The binder covers a largely helical surface of the Asp23/Gls24 family envelope stress response protein from Erysipelotrichales, where hydrophobic side chains lie among polar and charged ones.

Target sequence: MNFILILYTISVYKGAVNMSQEYYSVEKETNLGTLNIGLNVFQSIIIETVKAMNGICFEGNMINMPGNSPINVRLNKNNQVIVDVAILIDYGLNVTTTTTALQNKIIQSCFEMTGIKNIKVNIEIKGINF

Starting minibinder, 88 residues: SEEGKEEEELRKEAKEDYKIFEGAKLSKAEKKIALELIKEAKEENEKALEAVLRKGKKNWSEEDRARARELRLNKYRLEILQKIVKSN

The predicted pose of the binder on its target:
């Protein structure tokens, strides 16, 4: 069983809750309806991707700080998922190579877990980890 | 009791739904994320149910009754889903 089925099942159960959370919506075929993927799903995937990658990290406890998250996930008017990620990079690493690798890993993880290809990843380097 | 019989009926209905997840296989990352999402869904469901219960059953519309039943059913569904994912 794949992760997408679990996401769909949770989405169906949340239908009774009157949710105020933003969703990325995917139209399936005409007779199947829609799949709604909460933007918090993308945030969770990104957190795990960053934790698994050597040479980068989030600054301090910013993940747990309200209003100062190192990850911002939003939708533009074309229903494209836009991700902004703020990281520290280890001293001595090539910035271009490392950030390109992170962007690719985020895009790949999101595709593997959700099937979404229409995603743009912006990376901000907040500083260097000495 | 009548309330106890309704809860048993809801638990039974929830168990029938879980069969589609038999043999689930998730990566370590997928399992971790799924458990986080289920926890969030459980918290949201509990808040919604509490809000409906706060109205008082005598003040419930037909829509409130249906919604309360669905929220209680989904409570058990999420408990079962969580157990399935944890055992994966």
């Amino acid at each position: 069983m794949n992760f997408i089925l679990i996401l769909y099942t949770i989405s169906v159960y949340k239908g009774a809750v009157n949710m105020s959370q933003e969703y990325y919506s995917v139209e399936k075929e005409t007779n199947l309806g829609t799949l709604n993927i909460g933007l918090n799903v993308f945030q969770s995937i990104i957190i795990e991707t960053v934790k698994a990658m050597n040479g980068i990290c989030f600054e301090g406890n910013m993940i747990n700080m309200p209003g100062n998250s190192p990850i911002n996930v939003r939708l533009n008017k074309n229903n494209q998922v836009i991700v902004d990620v703020a990281i520290l990079i280890d001293y001595g690493l090539n910035v271009t190579t490392t950030t390109t690798a992170l962007q690719n890993k985020i895009i790949q993880s999101c595709f593997e877990m959700t099937g979404i290809k229409n995603i743009k990843v912006n990376i901000e380097i907040k500083g260097i980890n000495f | 009791s009548e309330e106890g019989k309704e809860e048993e009926e809801l638990r039974k209905e929830a168990k029938e739904d879980y069969k589609i997840f038999e043999g689930a296989k998730l990566s370590k990352a997928e399992k971790k994320i799924a458990l986080e999402l289920i926890k969030e869904a459980k918290e949201e469901n509990e808040k919604a149910l509490e809000a409906v219960l706060r109205k008082g059953k005598k003040n419930w519309s037909e829509e409130d009754r249906a919604r309360a039943r669905e929220l209680r059913l989904n409570k058990y569904r999420l408990e079962i889903l969580q157990k399935i994912v944890k055992s994966n």

All structures and outcomes here come from comparing computed models, and none is measured. Each round mutates the running best, initially the starting design. Residues belong to the binder unless marked as the target's.

Round 1 changes Ala29 to Phe and Ile38 to Leu in helix 2. Ala29 grazes target Met113, and Ile38 rests on target Ile10. Is this a predicted gain or loss for binding?

Result: A loss. The model cannot place the variant reliably, so its contacts are unknown. Leucine's different branching may fit poorly at position 38.

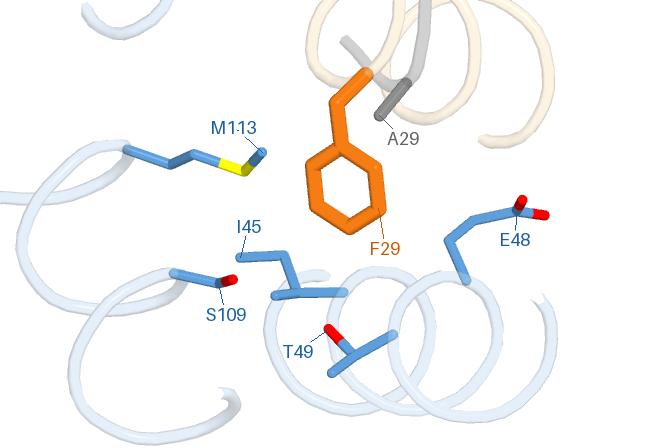
Ala29 to Phe near target Glu48 and Met113, with the old side chain gray, the new one orange and target residues blue. The close-ups each come from a single predicted structure, whose polar contacts are dashed; the discussion ignores those that don't recur across predictions.

Round 2 changes Phe21 to Thr, Ala29 to Phe, Ala34 to Ile and Asn74 to Met. Phe21, in helix 1, lies against target Met1, Leu5 and Thr9. Ala29 skims target Met113, Ala34 skims target Phe3 and Ile6, and Asn74, in helix 3, hydrogen-bonds to target Tyr13's backbone. Does the target get a stronger predicted partner?

Result: Yes, a stronger one, which becomes the running best. Phe29 meets target Glu48 and Met113, Ile34 packs against target Phe3 and Ile6, and Met74 spans target Tyr13, Lys14, Val17 and Met19. Thr21 makes no lasting contact. Broader hydrophobic packing probably helps, though no single mutation can take the credit.

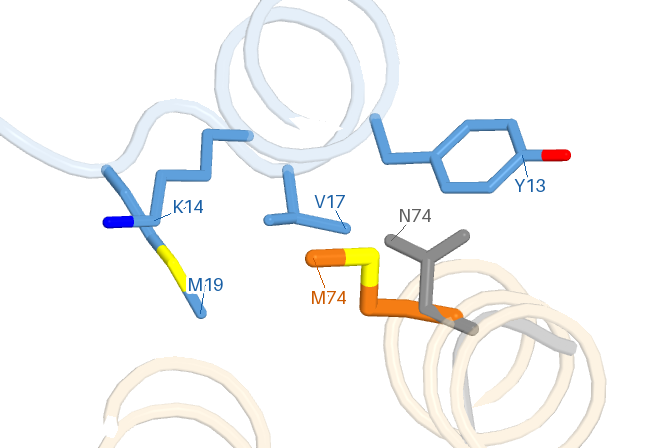
Asn74 to Met beside target Tyr13, Lys14, Val17 and Met19, with the old binder overlaid on the new pose.

Round 3 changes Lys32 to Trp, Ala41 to Tyr, Glu44 to Trp and Met74 to Gln. Lys32 touches target Glu48, while the others adjoin target Met19, Ala41 only lightly. Does this reduce the modelled hold?

Result: Yes, greatly, and no dependable complex emerges. Three large rings may crowd helix 2, and polar glutamine probably replaces methionine's packing poorly.

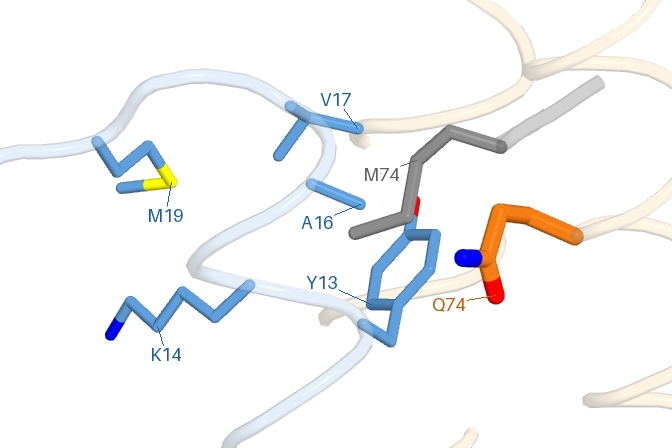
Met74 to Gln beside target Tyr13, Val17 and Met19.

Round 4 changes Ile34 to Met, Glu36 to Gly, Leu37 to Ile and Ile38 to Thr in helix 2. The old residues respectively meet the target at Phe3 and Ile6, at Glu48, at Asn40 and Val41, and faintly at Ile10. What happens to predicted binding?

Result: It decreases sharply, leaving the placement uncertain. Glycine and threonine favor helices less than the residues they replace, so this central helix may be destabilized.

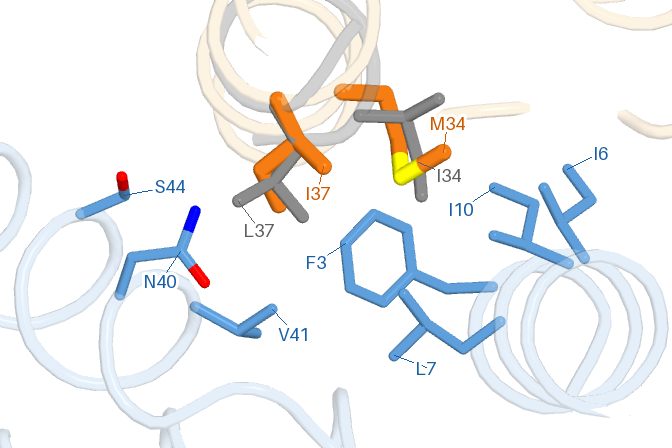
Leu37 to Ile and Ile34 to Met near target Phe3, Ile6 and Val41.

Round 5 changes Arg67 to Leu and Arg77 to Trp in helix 3. Arg67 hydrogen-bonds to target Val17's backbone, and Arg77 leans on target Tyr13. Is predicted affinity better than the running best's?

Result: No, far poorer, with no trustworthy pose. Leucine's side chain cannot donate that hydrogen bond, which may be part of the cost.

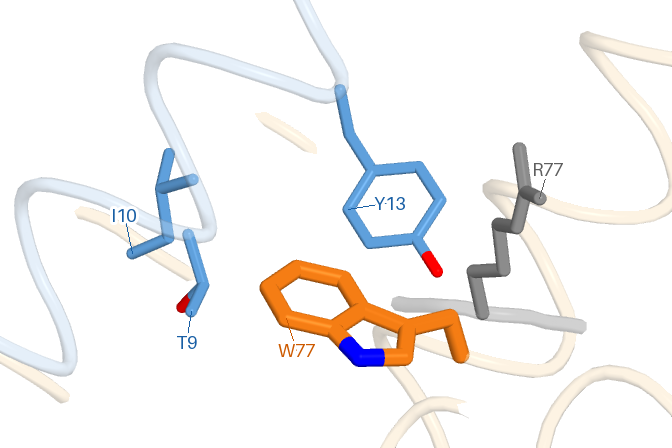
Arg77 to Trp near target Thr9, Ile10 and Tyr13.

Round 6 changes Glu36 to Tyr, Glu44 to Ala, Arg67 to Lys and Leu71 to Arg. The glutamates touch target Glu48 and Met19 respectively, and the other two contact target Val17. Should we expect a gain or a loss for binding?

Result: A large loss, and the contacts cannot be read. Plausibly, alanine gives up packing, lysine reaches less far, and Arg71 puts charge beside a hydrophobic side chain.

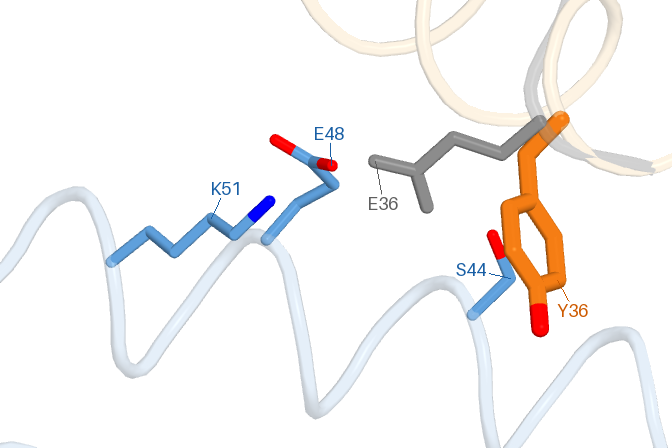
Glu36 to Tyr near target Ser44, Glu48 and Lys51.

Round 7 changes Tyr18 to Trp in helix 1 and Val85 to Leu in helix 3. Tyr18 packs and hydrogen-bonds with target Tyr13, while Val85 brushes target Ile6. Is this a stronger predicted partner?

Result: No, a roughly equivalent one, so the running best stays. Trp18 covers target Thr9 and Tyr13 without the hydrogen bond, Asp17's backbone gains one to that tyrosine, and Leu85 has no stable contact. These trades may cancel.

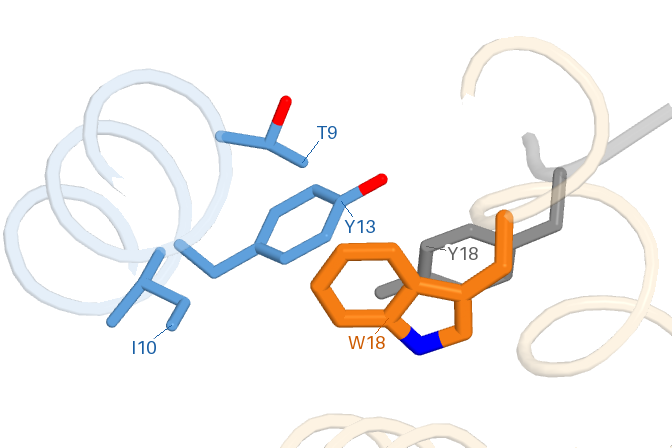
Tyr18 to Trp beside target Thr9, Ile10 and Tyr13.

Round 8 changes Ala24 to Ile and Ile34 to Ala. Ala24, in a loop, has no regular partner, while Ile34 sits against target Phe3 and Ile6. Does the computed hold loosen?

Result: Yes, it is reduced, and the docking becomes unclear. Alanine probably leaves the hydrophobic patch underfilled, although the loop mutation may contribute.

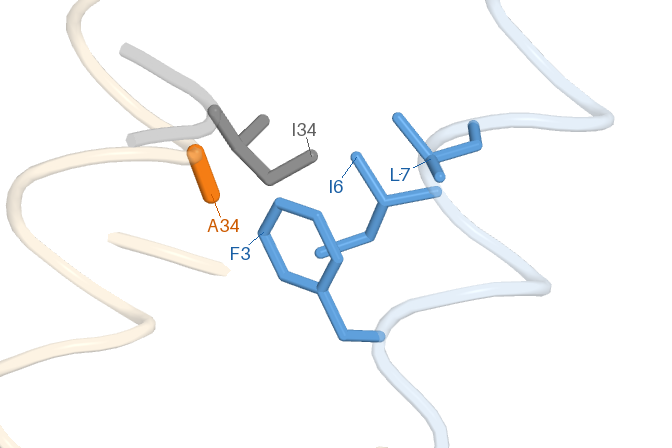
Ile34 to Ala beside target Phe3, Ile6 and Leu7.

Round 9 changes Leu26 to Glu, Leu37 to Glu, Met74 to Phe and Ile84 to Asn. Loop residue Leu26 covers target Asn2, Phe3 and Ile6, Leu37 meets target Asn40 and Val41, and Met74 lies by target Tyr13 and Met19. Ile84 has no steady partner. How does predicted binding respond?

Result: It falls steeply, without a reliable complex. Pressing two carboxylates against mostly nonpolar surface is a likely penalty.

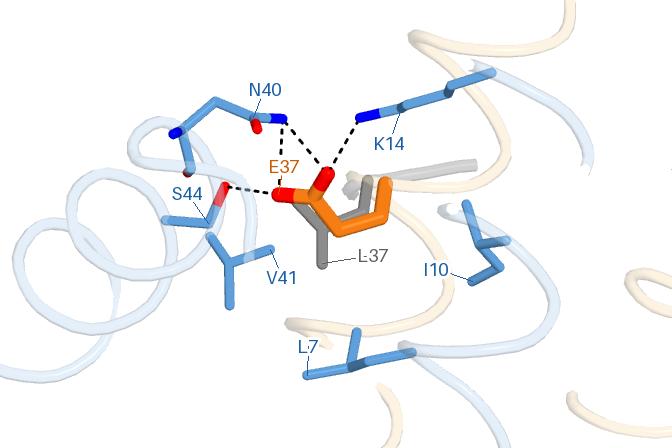
Leu37 to Glu near target Leu7, Asn40 and Val41.

Round 10 changes Asp17 to Ser, Glu36 to Tyr, Glu40 to Leu and Arg67 to Trp. Asp17 grazes target Tyr13, and Glu36 sits near the like-charged target Glu48. Glu40 and Arg67 hydrogen-bond to target Asn40 and Val17 respectively. Does modelled affinity improve?

Result: No, it is much poorer, and the pose is unresolved. Losing hydrogen bonds may outweigh any relief from charge repulsion.

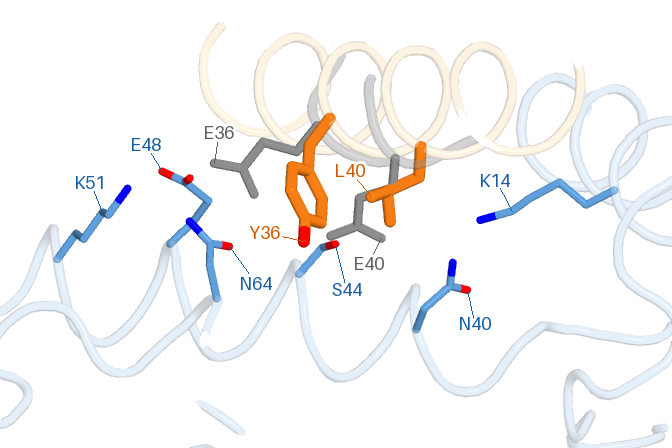
Glu36 to Tyr and Glu40 to Leu near target Asn40, Ser44 and Glu48.

Round 11 changes Arg77 to Phe and Leu78 to Trp. Both helix 3 residues touch target Tyr13, Leu78 only slightly. Is the prediction a gain or a loss for binding?

Result: A large loss, with no clear arrangement to inspect. Aromatic rings can stack on tyrosine, but these may lack the room.

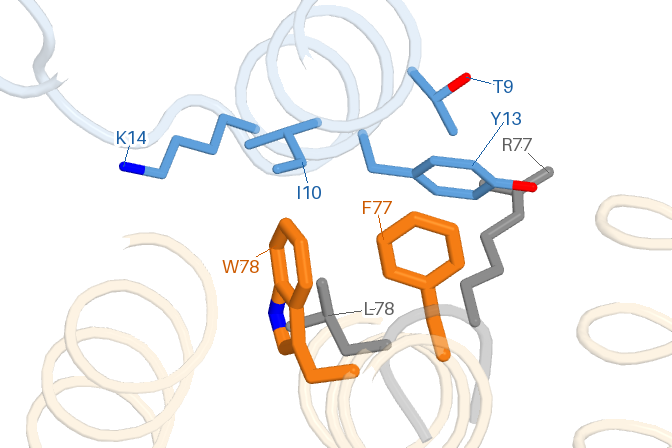
Arg77 to Phe and Leu78 to Trp near target Ile10 and Tyr13.

Round 12 changes Arg67 to Phe and Arg77 to Met, replacing the hydrogen-bond donor to target Val17 and a neighbor of target Tyr13. Is the target expected to gain a stronger partner?

Result: No, a far weaker one that cannot be placed with confidence. The arginines' reach or charge may matter, though neither is tested alone.

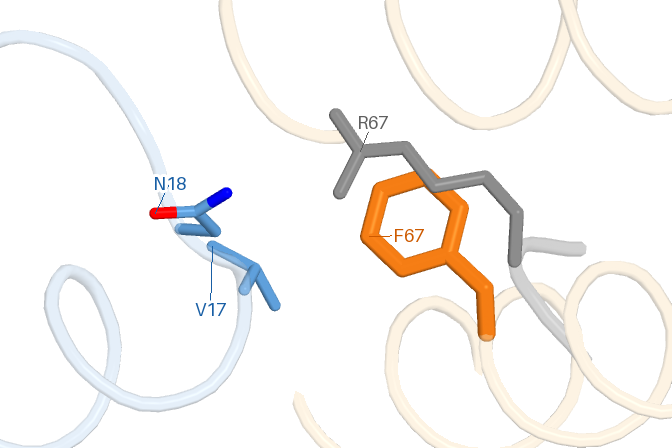
Arg67 to Phe beside target Val17 and Asn18.

Round 13 changes Tyr18 to Gly and Leu37 to Phe. Tyr18 packs and hydrogen-bonds with target Tyr13, and Leu37 rests on target Asn40 and Val41. Does this reduce the predicted hold?

Result: No, it becomes far firmer, and both mutations carry forward. Phe37 keeps leucine's partners and reaches target Leu7. The backbones of Gly18 and Asp17 hydrogen-bond to target Tyr13, and Ile20 gains target Leu5 and Leu32, while Leu26 loses target Ile6. The ring may fill space between target helices as glycine lets helix 1 settle closer.

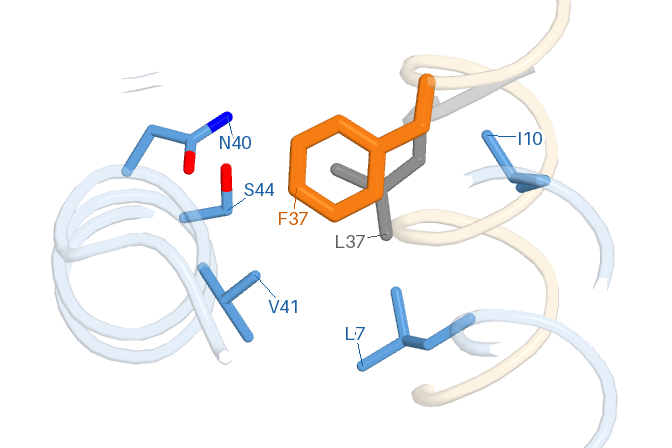
Leu37 to Phe among target Leu7, Asn40 and Val41.

Round 14 changes Gly23 to Asn in the loop and Glu36 to Gln in helix 2. Neither consistently touches the target in the running best. What happens to computed binding?

Result: It increases, giving a new running best. Neither new residue makes a steady contact, so direct contacts do not explain this. Ala24 and Leu26 now meet target Ile6, perhaps because the loop shifts.

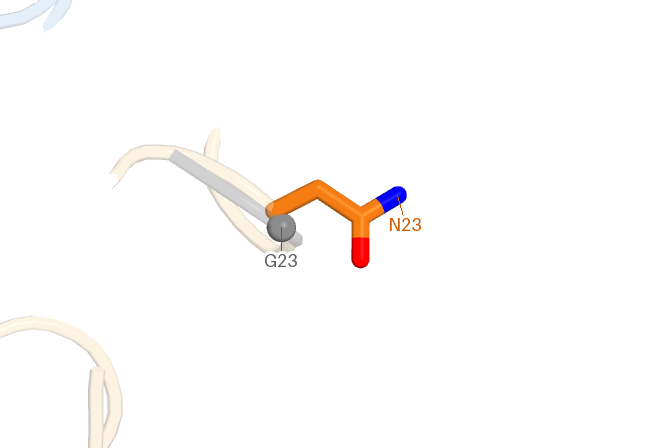
Gly23 to Asn, with no target residue close enough to draw.

Round 15 changes Lys32 to Glu and Ile33 to Glu in helix 2. Both touch target Glu48, and Ile33 also nestles against target Phe3, Ser44 and Ile45. Is predicted affinity better?

Result: No, far poorer, and no convincing pose remains. The new acids probably repel target Glu48 while sacrificing hydrophobic packing.

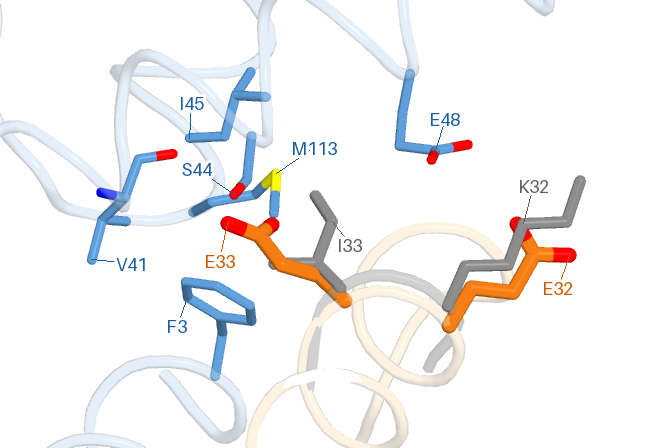
Ile33 to Glu and Lys32 to Glu, overlaid on the earlier pose near target Phe3, Ile45 and Glu48.

Round 16 changes Ala41 to Ser, Glu44 to Asp, Leu78 to Ile and Leu81 to Phe. Ala41 skims target Lys14 and Met19, Glu44 meets target Met19, Leu78 brushes target Tyr13, and Leu81 packs against target Ile6 and Ile10. Is this a modelled gain or loss for binding?

Result: A large loss, with contacts too uncertain to explain it. Phenylalanine may be too bulky here, and the other replacements favor helices less.

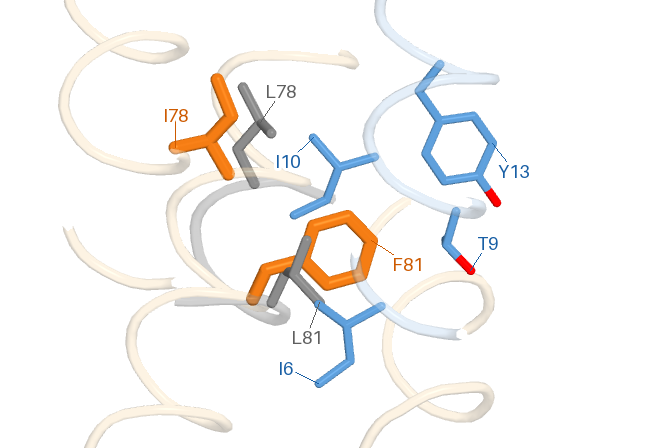
Leu81 to Phe and Leu78 to Ile near target Ile6, Ile10 and Tyr13.

The overall best is the round 14 design, which carries the mutations of rounds 2, 13 and 14. Its interface is confidently modelled, and its predicted binding is far better than the starting design's.

Final sequence: SEEGKEEEELRKEAKEDGKITENAKLSKFEKKIILQFIKEAKEENEKALEAVLRKGKKNWSEEDRARARELRLMKYRLEILQKIVKSN

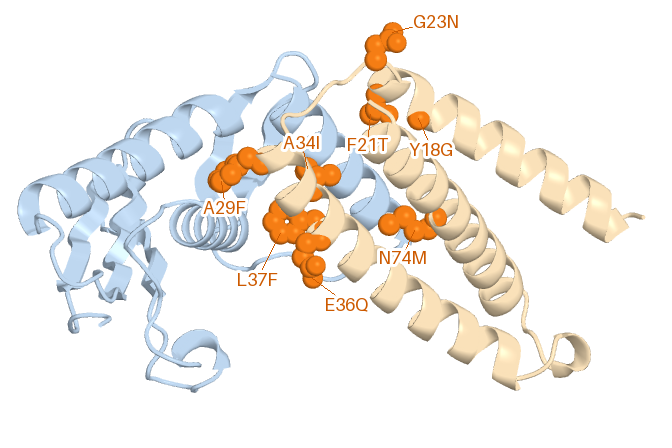
The final complex, with the target pale blue, the binder pale orange and side chains that differ from the start as orange spheres.

The predictions favor a hydrophobic face on helix 2: Phe29 against target Met113, Ile33 and Ile34 around target Phe3, and aromatic Phe37 between target Leu7 and Val41. Aliphatic Leu26 and Leu81 flank target Ile6, while flexible Met74 reaches target Tyr13, Val17 and Met19. They also favor keeping Arg67 for target Val17's backbone and Arg77 beside target Tyr13, and they accommodate small residues at 18 and 21 and neutral polar ones at 23 and 36.

They disfavor acids at 26, 32, 33 and 37, shrinking Ile34, replacing those arginines, and adding aromatic bulk along helix 3. Because the mutations always come in groups, each preference for a single position remains an inference.